Substitutions in an antibody against a GatB/YqeY domain protein

The target was a GatB/YqeY domain-containing protein from Campylobacterota, and the sequence used may represent just one domain of it. The site was a helical surface on which lysines and a few other polar residues lay alongside methionines and other hydrophobic side chains.

Target sequence: MTITELKKMMIKAKKEDKTKANALMMLVDTAQKLAKEKNEEVTEKHIIEAAKKLAKMAKESIEAGMEEAKKELAIYEEFLPKMLNEEETKKVIEEIINEIGGKNIGEIMKRLKQRGDVDLGLANKIIKSI

The starting binder was an antibody Fv, made of heavy and light variable domains: VH: QVQLQESGPGLVKPSETLSLTCTVSGFSVSSYYWHWVRQAPGKGLEWLGVIAPAGAALYNTPFTSRLTISVDTSKNQFSLKLSSVTAADTAVYYCARDTGTYLDHWGQGTLVTVSS VL: EIVLTQSPDFQSVTPKEKVTITCRASQSVDGYLHWYQQKPDQSPKLLIKHASTLLSGIPSRFSGSGSGTDFTLTINSLEAEDAATYYCQQSEDDPETFGQGTKLEIK

The predicted pose of the binder on its target:
């Protein structure tokens, strides 16, 4: 997903779905700000990071009783990577352990974080159980 | 009875920041999309960008590094800042209201000259 | 970016004649094409939205047609007050863009 493609989606939504358009526009704006803070061109990495940030905020709004944020959350979740399940996560952890030659938790978590598709809470539980 | 009025300095020095404000009356700034469009002397209209009610903005590609559009709901205003200006940024600047897909109301325009 | 090319760039016209201005888009804008009139030293004024919908208060001698890539603004029986520059603008895609303008003068 490129920033150009995302802007096209936002403009299309603006014609018929105001909530979707506003959510997508916020996603574009947040991704651009994240890239600017690091002096980088906007990439899919920044879009995913923005989507994670906005999804977290939408979840907090829902917990505070703002039911209207559910649609926004669903929109942001479409841009998140598909998360590995428990079995897939365990396989990746075992591969990393084999690559680094040991169970250095700090190095394992660093590599898992760099992937972007691993639930780090789940990963920590798995590491502690093996 | 919608009225849009651009305001700001008419003269800005090269390399400095051009700053303009559009004051909106008749409607809440929170209810619409708001655009900035400029027109260099003797030239056509150039779209600069748009801001949504929640404050998210889109910018025309040449301006993404220099242009900031923001909204101030307490004053019912939205603003433009264009950094690192050159003589090429000399233009009449217009603010405009977007009801979804078209620009139905425009301000009177304000000339900004970039000169030493 | 969608480029809008207007034709002609300039036209000198006799009152009461029919005037046709065209706008060609480099790719489809469906019906998200709008026409603006700008008189000297004035801000633009929206005439026609969505290719063919005339705004309230605009004289019926103005009309618009087209879809996709080819659009036309027509002024039936031109009046002296119609001397202005006319712009098409698309809102189908980001960035939004304007045509280069068509200047009409009265003979």

Residues are numbered sequentially along each chain, without an antibody numbering scheme. All structures and binding outcomes here are predictions, with no experimental measurements behind them. Each variant was made from the best design so far, the incumbent, and compared with it.

The first substitution was heavy S31K, in CDR-H1, where the serine had no consistent contact with the target. Predicted binding was weaker. The variant could not be placed reliably on the target, so contacts offered no explanation, though an added positive charge may have been unwelcome near so many lysines.

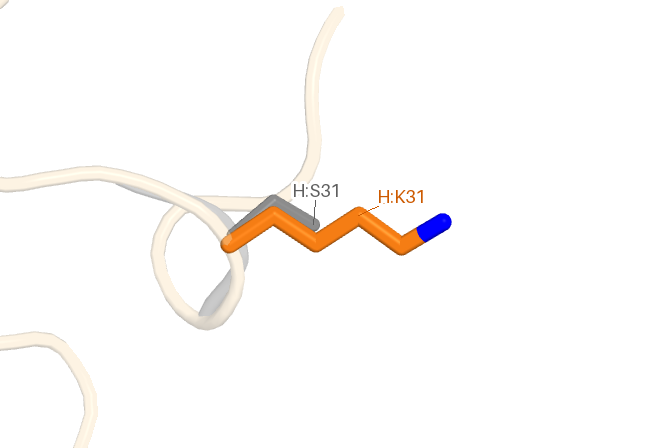
Heavy S31K is overlaid on the earlier pose with no target residue close enough to draw; close-ups show the old side chain in gray, the new one in orange and any target residues in blue. In every panel, a dashed line is a polar contact in that particular model; the text goes by what most predictions agree on, which may be fewer bonds.

Light Y32I replaced a CDR-L1 tyrosine that rested against target Lys15. The predicted effect was negative, and the binding geometry was uncertain. An aromatic ring offers a broad face to a lysine's hydrocarbon stem, and this particular interface may have relied on that support.

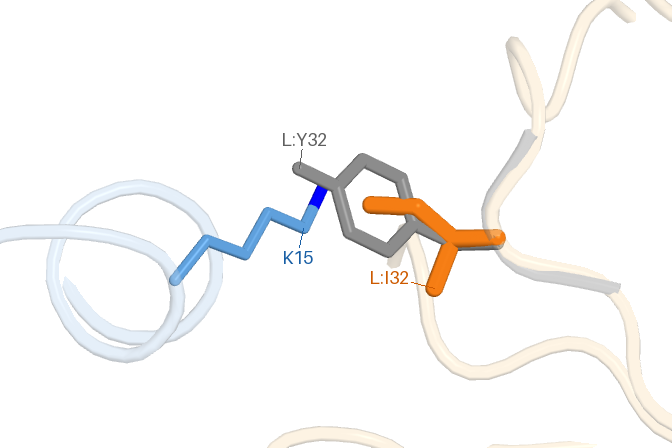
Light Y32I is overlaid on the earlier pose beside target Lys15.

Heavy G100Y put a tyrosine in CDR-H3, in place of a glycine whose backbone hydrogen-bonded to target Lys14. This variant was far inferior by the score and yielded no dependable model of the complex. The loop probably lacked room for a ring, or needed a backbone shape that glycine adopts most easily.

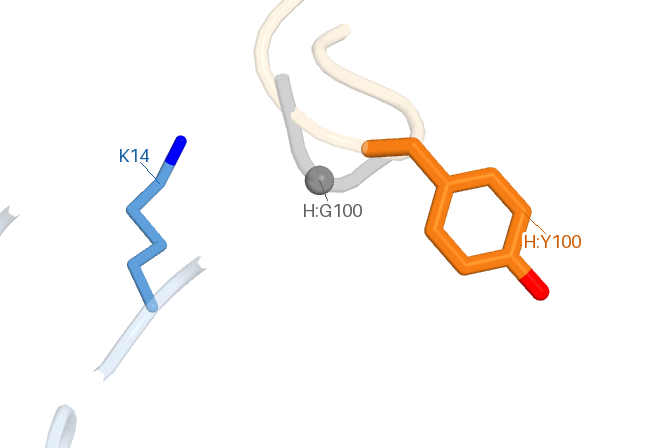
Heavy G100Y is superimposed on the earlier pose with target Lys14.

Light E96D shortened a CDR-L3 glutamate that grazed target Ile11 and Lys14. It was predicted to impair binding, and the aspartate's contacts could not be established. Since the charge was unchanged, reach was a plausible cause: with one methylene fewer, the carboxylate may have fallen short of the lysine.

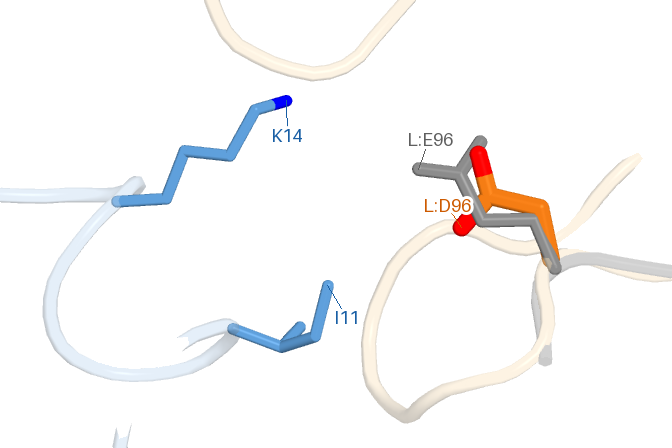
Light E96D is laid onto the earlier pose near target Ile11 and Lys14.

In CDR-H2, heavy A56N changed an alanine nestled against target Met25, Met26 and Asp29. The substitution was predicted to destabilize the complex. No trustworthy arrangement emerged, but a larger, polar amide would probably fit poorly where a methyl group had met the methionines.

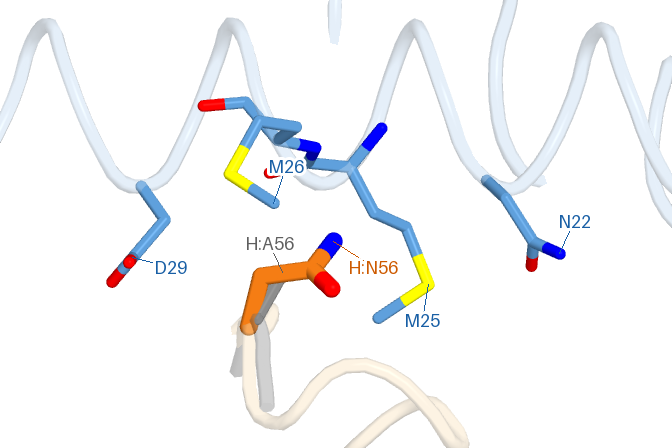
Heavy A56N is shown with target Asn22, Met25, Met26 and Asp29.

Further along that loop, heavy L58D replaced a leucine that lay against target Lys7, Met10, Met25 and Val28. Predicted binding was weaker, and the new side chain's placement was unclear. Aspartate could in principle pair with the lysine, but the cost of putting a charge on a mostly hydrophobic patch likely outweighed that attraction. The starting design remained the incumbent.

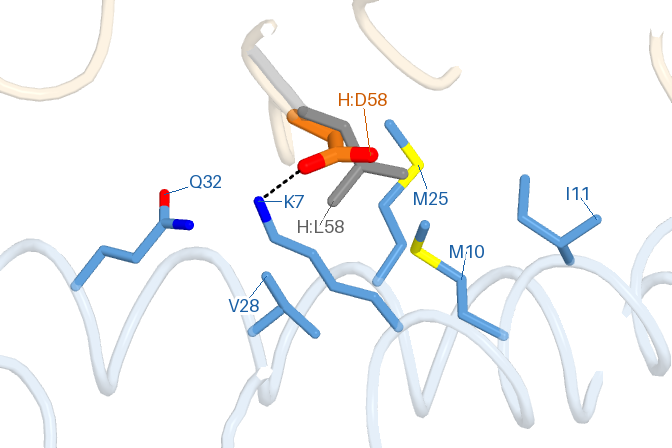
Heavy L58D appears among target Lys7, Met10, Ile11, Met25, Val28 and Gln32.

Heavy Y33F removed the hydroxyl from a CDR-H1 tyrosine that packed against target Lys14 and Met25 and hydrogen-bonded to target Asn22. Predicted binding was much stronger, and this variant became the incumbent.

The phenylalanine kept the packing and also met target Ala21. Target Asn22 found new partners, contacting heavy Pro53 and hydrogen-bonding to the backbone of heavy Ala54. Meanwhile, heavy Leu58 lost its contact with target Met10, and heavy Gly100 lost its hydrogen bond to target Lys14. Removing the hydroxyl apparently let the ring and CDR-H2 settle more favorably against the helix. A hydrogen bond seen in a model can be worth giving up when its partner has another way to be satisfied.

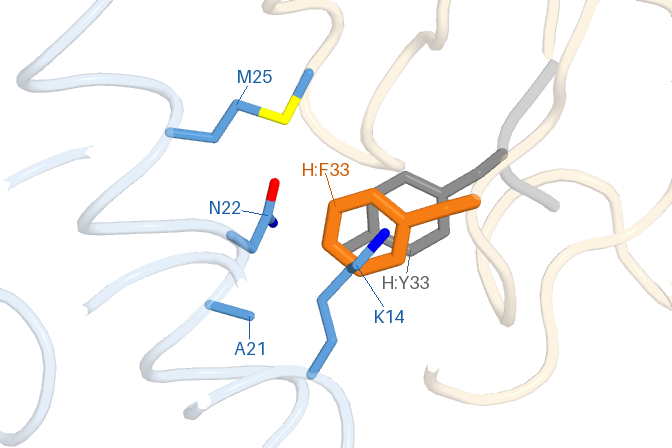
Heavy Y33F is shown with target Lys14, Ala21, Asn22 and Met25.

With heavy Y33F carried forward, light D94G removed a CDR-L3 side chain that lay against target Lys7 and formed a salt bridge with it. The predicted effect was strongly negative. Glycine only brushed target Ile11, and a new contact between heavy Val50 and target Met25 did not compensate. Loss of the charge pair was the likeliest cause, perhaps compounded by a more flexible loop.

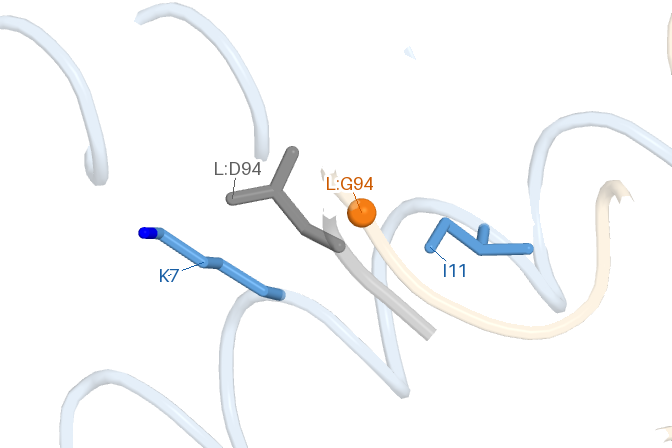
Light D94G is drawn with target Lys7 and Ile11.

Heavy G100H returned to the CDR-H3 glycine, which now made only glancing contact with target Lys14 and Lys15. It was predicted to impair binding severely, and no reliable bound structure was obtained. Tyrosine and histidine had thus fared alike, whether or not the parent design had the backbone hydrogen bond. That pointed toward space or loop conformation as the constraint.

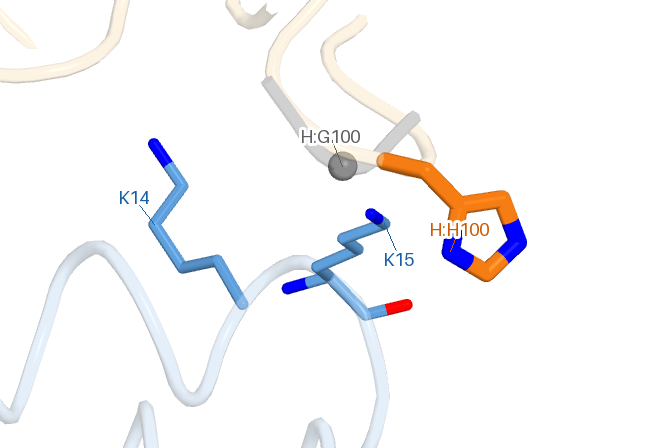
Heavy G100H appears beside target Lys14 and Lys15.

Light Y32I was then tried alongside heavy Phe33, with the light-chain tyrosine still resting on target Lys15. Predicted binding was essentially unchanged, and the incumbent kept its tyrosine. Isoleucine packed against the same lysine, suggesting that an aliphatic side chain could serve once the rest of the interface was better seated. The cost of this substitution depended on the design that received it.

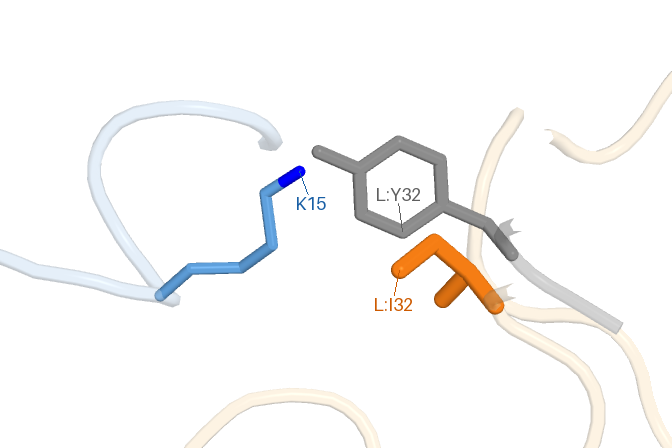
Light Y32I is shown next to target Lys15.

Heavy D98Q exchanged a CDR-H3 aspartate, salt-bridged to target Lys14, for a neutral glutamine. Predicted binding was much weaker, and the variant had no well-defined position on the target. Glutamine can accept a hydrogen bond but is longer and uncharged, so it was probably a poor substitute as the lysine's partner.

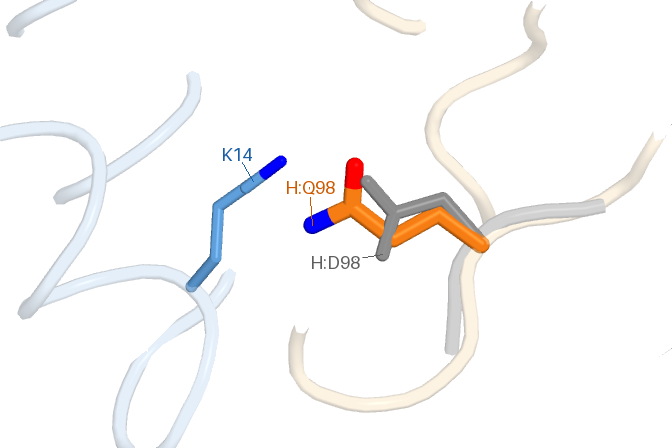
Heavy D98Q is overlaid on the earlier pose with target Lys14.

Light D93P placed a proline in CDR-L3, where the incumbent's aspartate only skimmed target Lys8 and Ile11. The variant was inferior by the score. Proline packed against target Lys7, Met10 and Ile11, and contacts also appeared between heavy Val50 and target Met25, light Tyr32 and target Ile11, and light His50 and target Lys15. However, a salt bridge that light Glu96 made with target Lys14 in the incumbent disappeared. That loss, together with the removal of a negative charge, may have mattered more than the extra packing.

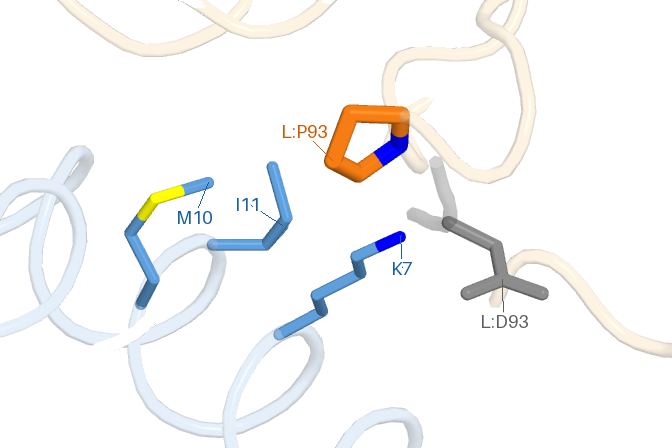
Light D93P is shown with target Lys7, Met10 and Ile11, with the old binder laid onto the new pose.

Heavy A57T enlarged a CDR-H2 alanine that lightly touched target Met25 and Asp29. It was predicted to improve binding and was retained in the new incumbent. Threonine made similarly faint contacts, now extending to target Gln32, while heavy Thr101 stopped packing against target Lys15. These changes did not clearly explain the gain, although the branched side chain may have steadied the loop.

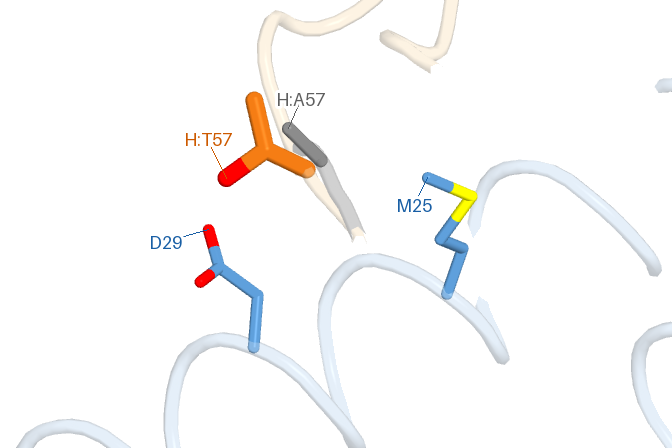
Heavy A57T is drawn with target Met25 and Asp29.

Heavy G55L, made with both retained substitutions present, replaced a CDR-H2 glycine that just reached target Asp29. It was predicted to destabilize the complex greatly. Leucine found no lasting contact with the target, so it may have distorted a glycine-dependent turn while offering nothing in return.

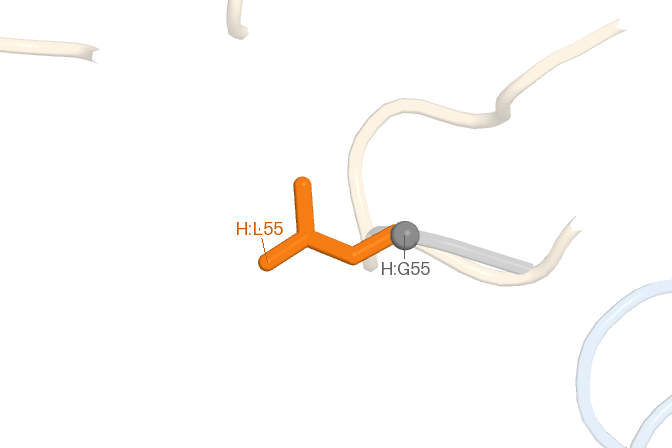
Heavy G55L is shown with no target residue near enough to draw.

The best design overall combined heavy Y33F and A57T with an unchanged light chain. It was far superior to the start by the score, and its interface was predicted with moderate confidence.

Final sequences: VH: QVQLQESGPGLVKPSETLSLTCTVSGFSVSSYFWHWVRQAPGKGLEWLGVIAPAGATLYNTPFTSRLTISVDTSKNQFSLKLSSVTAADTAVYYCARDTGTYLDHWGQGTLVTVSS VL: EIVLTQSPDFQSVTPKEKVTITCRASQSVDGYLHWYQQKPDQSPKLLIKHASTLLSGIPSRFSGSGSGTDFTLTINSLEAEDAATYYCQQSEDDPETFGQGTKLEIK

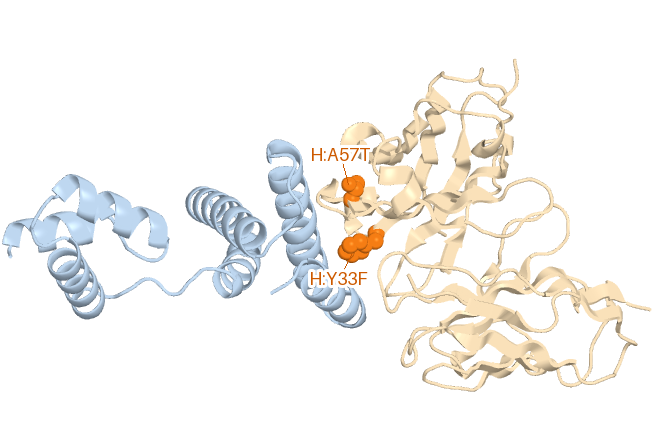
The whole final complex is shown with the target in pale blue, the binder in pale orange and the side chains changed by heavy Y33F and A57T as orange spheres.

For this target, the predictions favored a close nonpolar fit around target Met25, supplied by heavy Phe33, Ala52, Ala56 and Leu58. They preferred a ring without a hydroxyl at heavy 33, a small nonpolar side chain at heavy 56 and a hydrophobic one at heavy 58. Heavy Pro53 and the backbone of heavy Ala54 accommodated target Asn22, and threonine was preferred to alanine at the neighboring heavy 57.

They also favored acidic partners for the target's lysines: heavy Asp98 and the longer light Glu96 for Lys14, and light Asp94 for Lys7. Light 32 packed against target Lys15, with isoleucine matching tyrosine only once heavy Phe33 was present. The changes to avoid, by these predictions, were removing or shortening those acids, putting polar groups on the methionine patch, introducing lysine at heavy 31 or proline at light 93, and replacing heavy Gly55 or Gly100 with bulky residues, however little those glycines seemed to touch.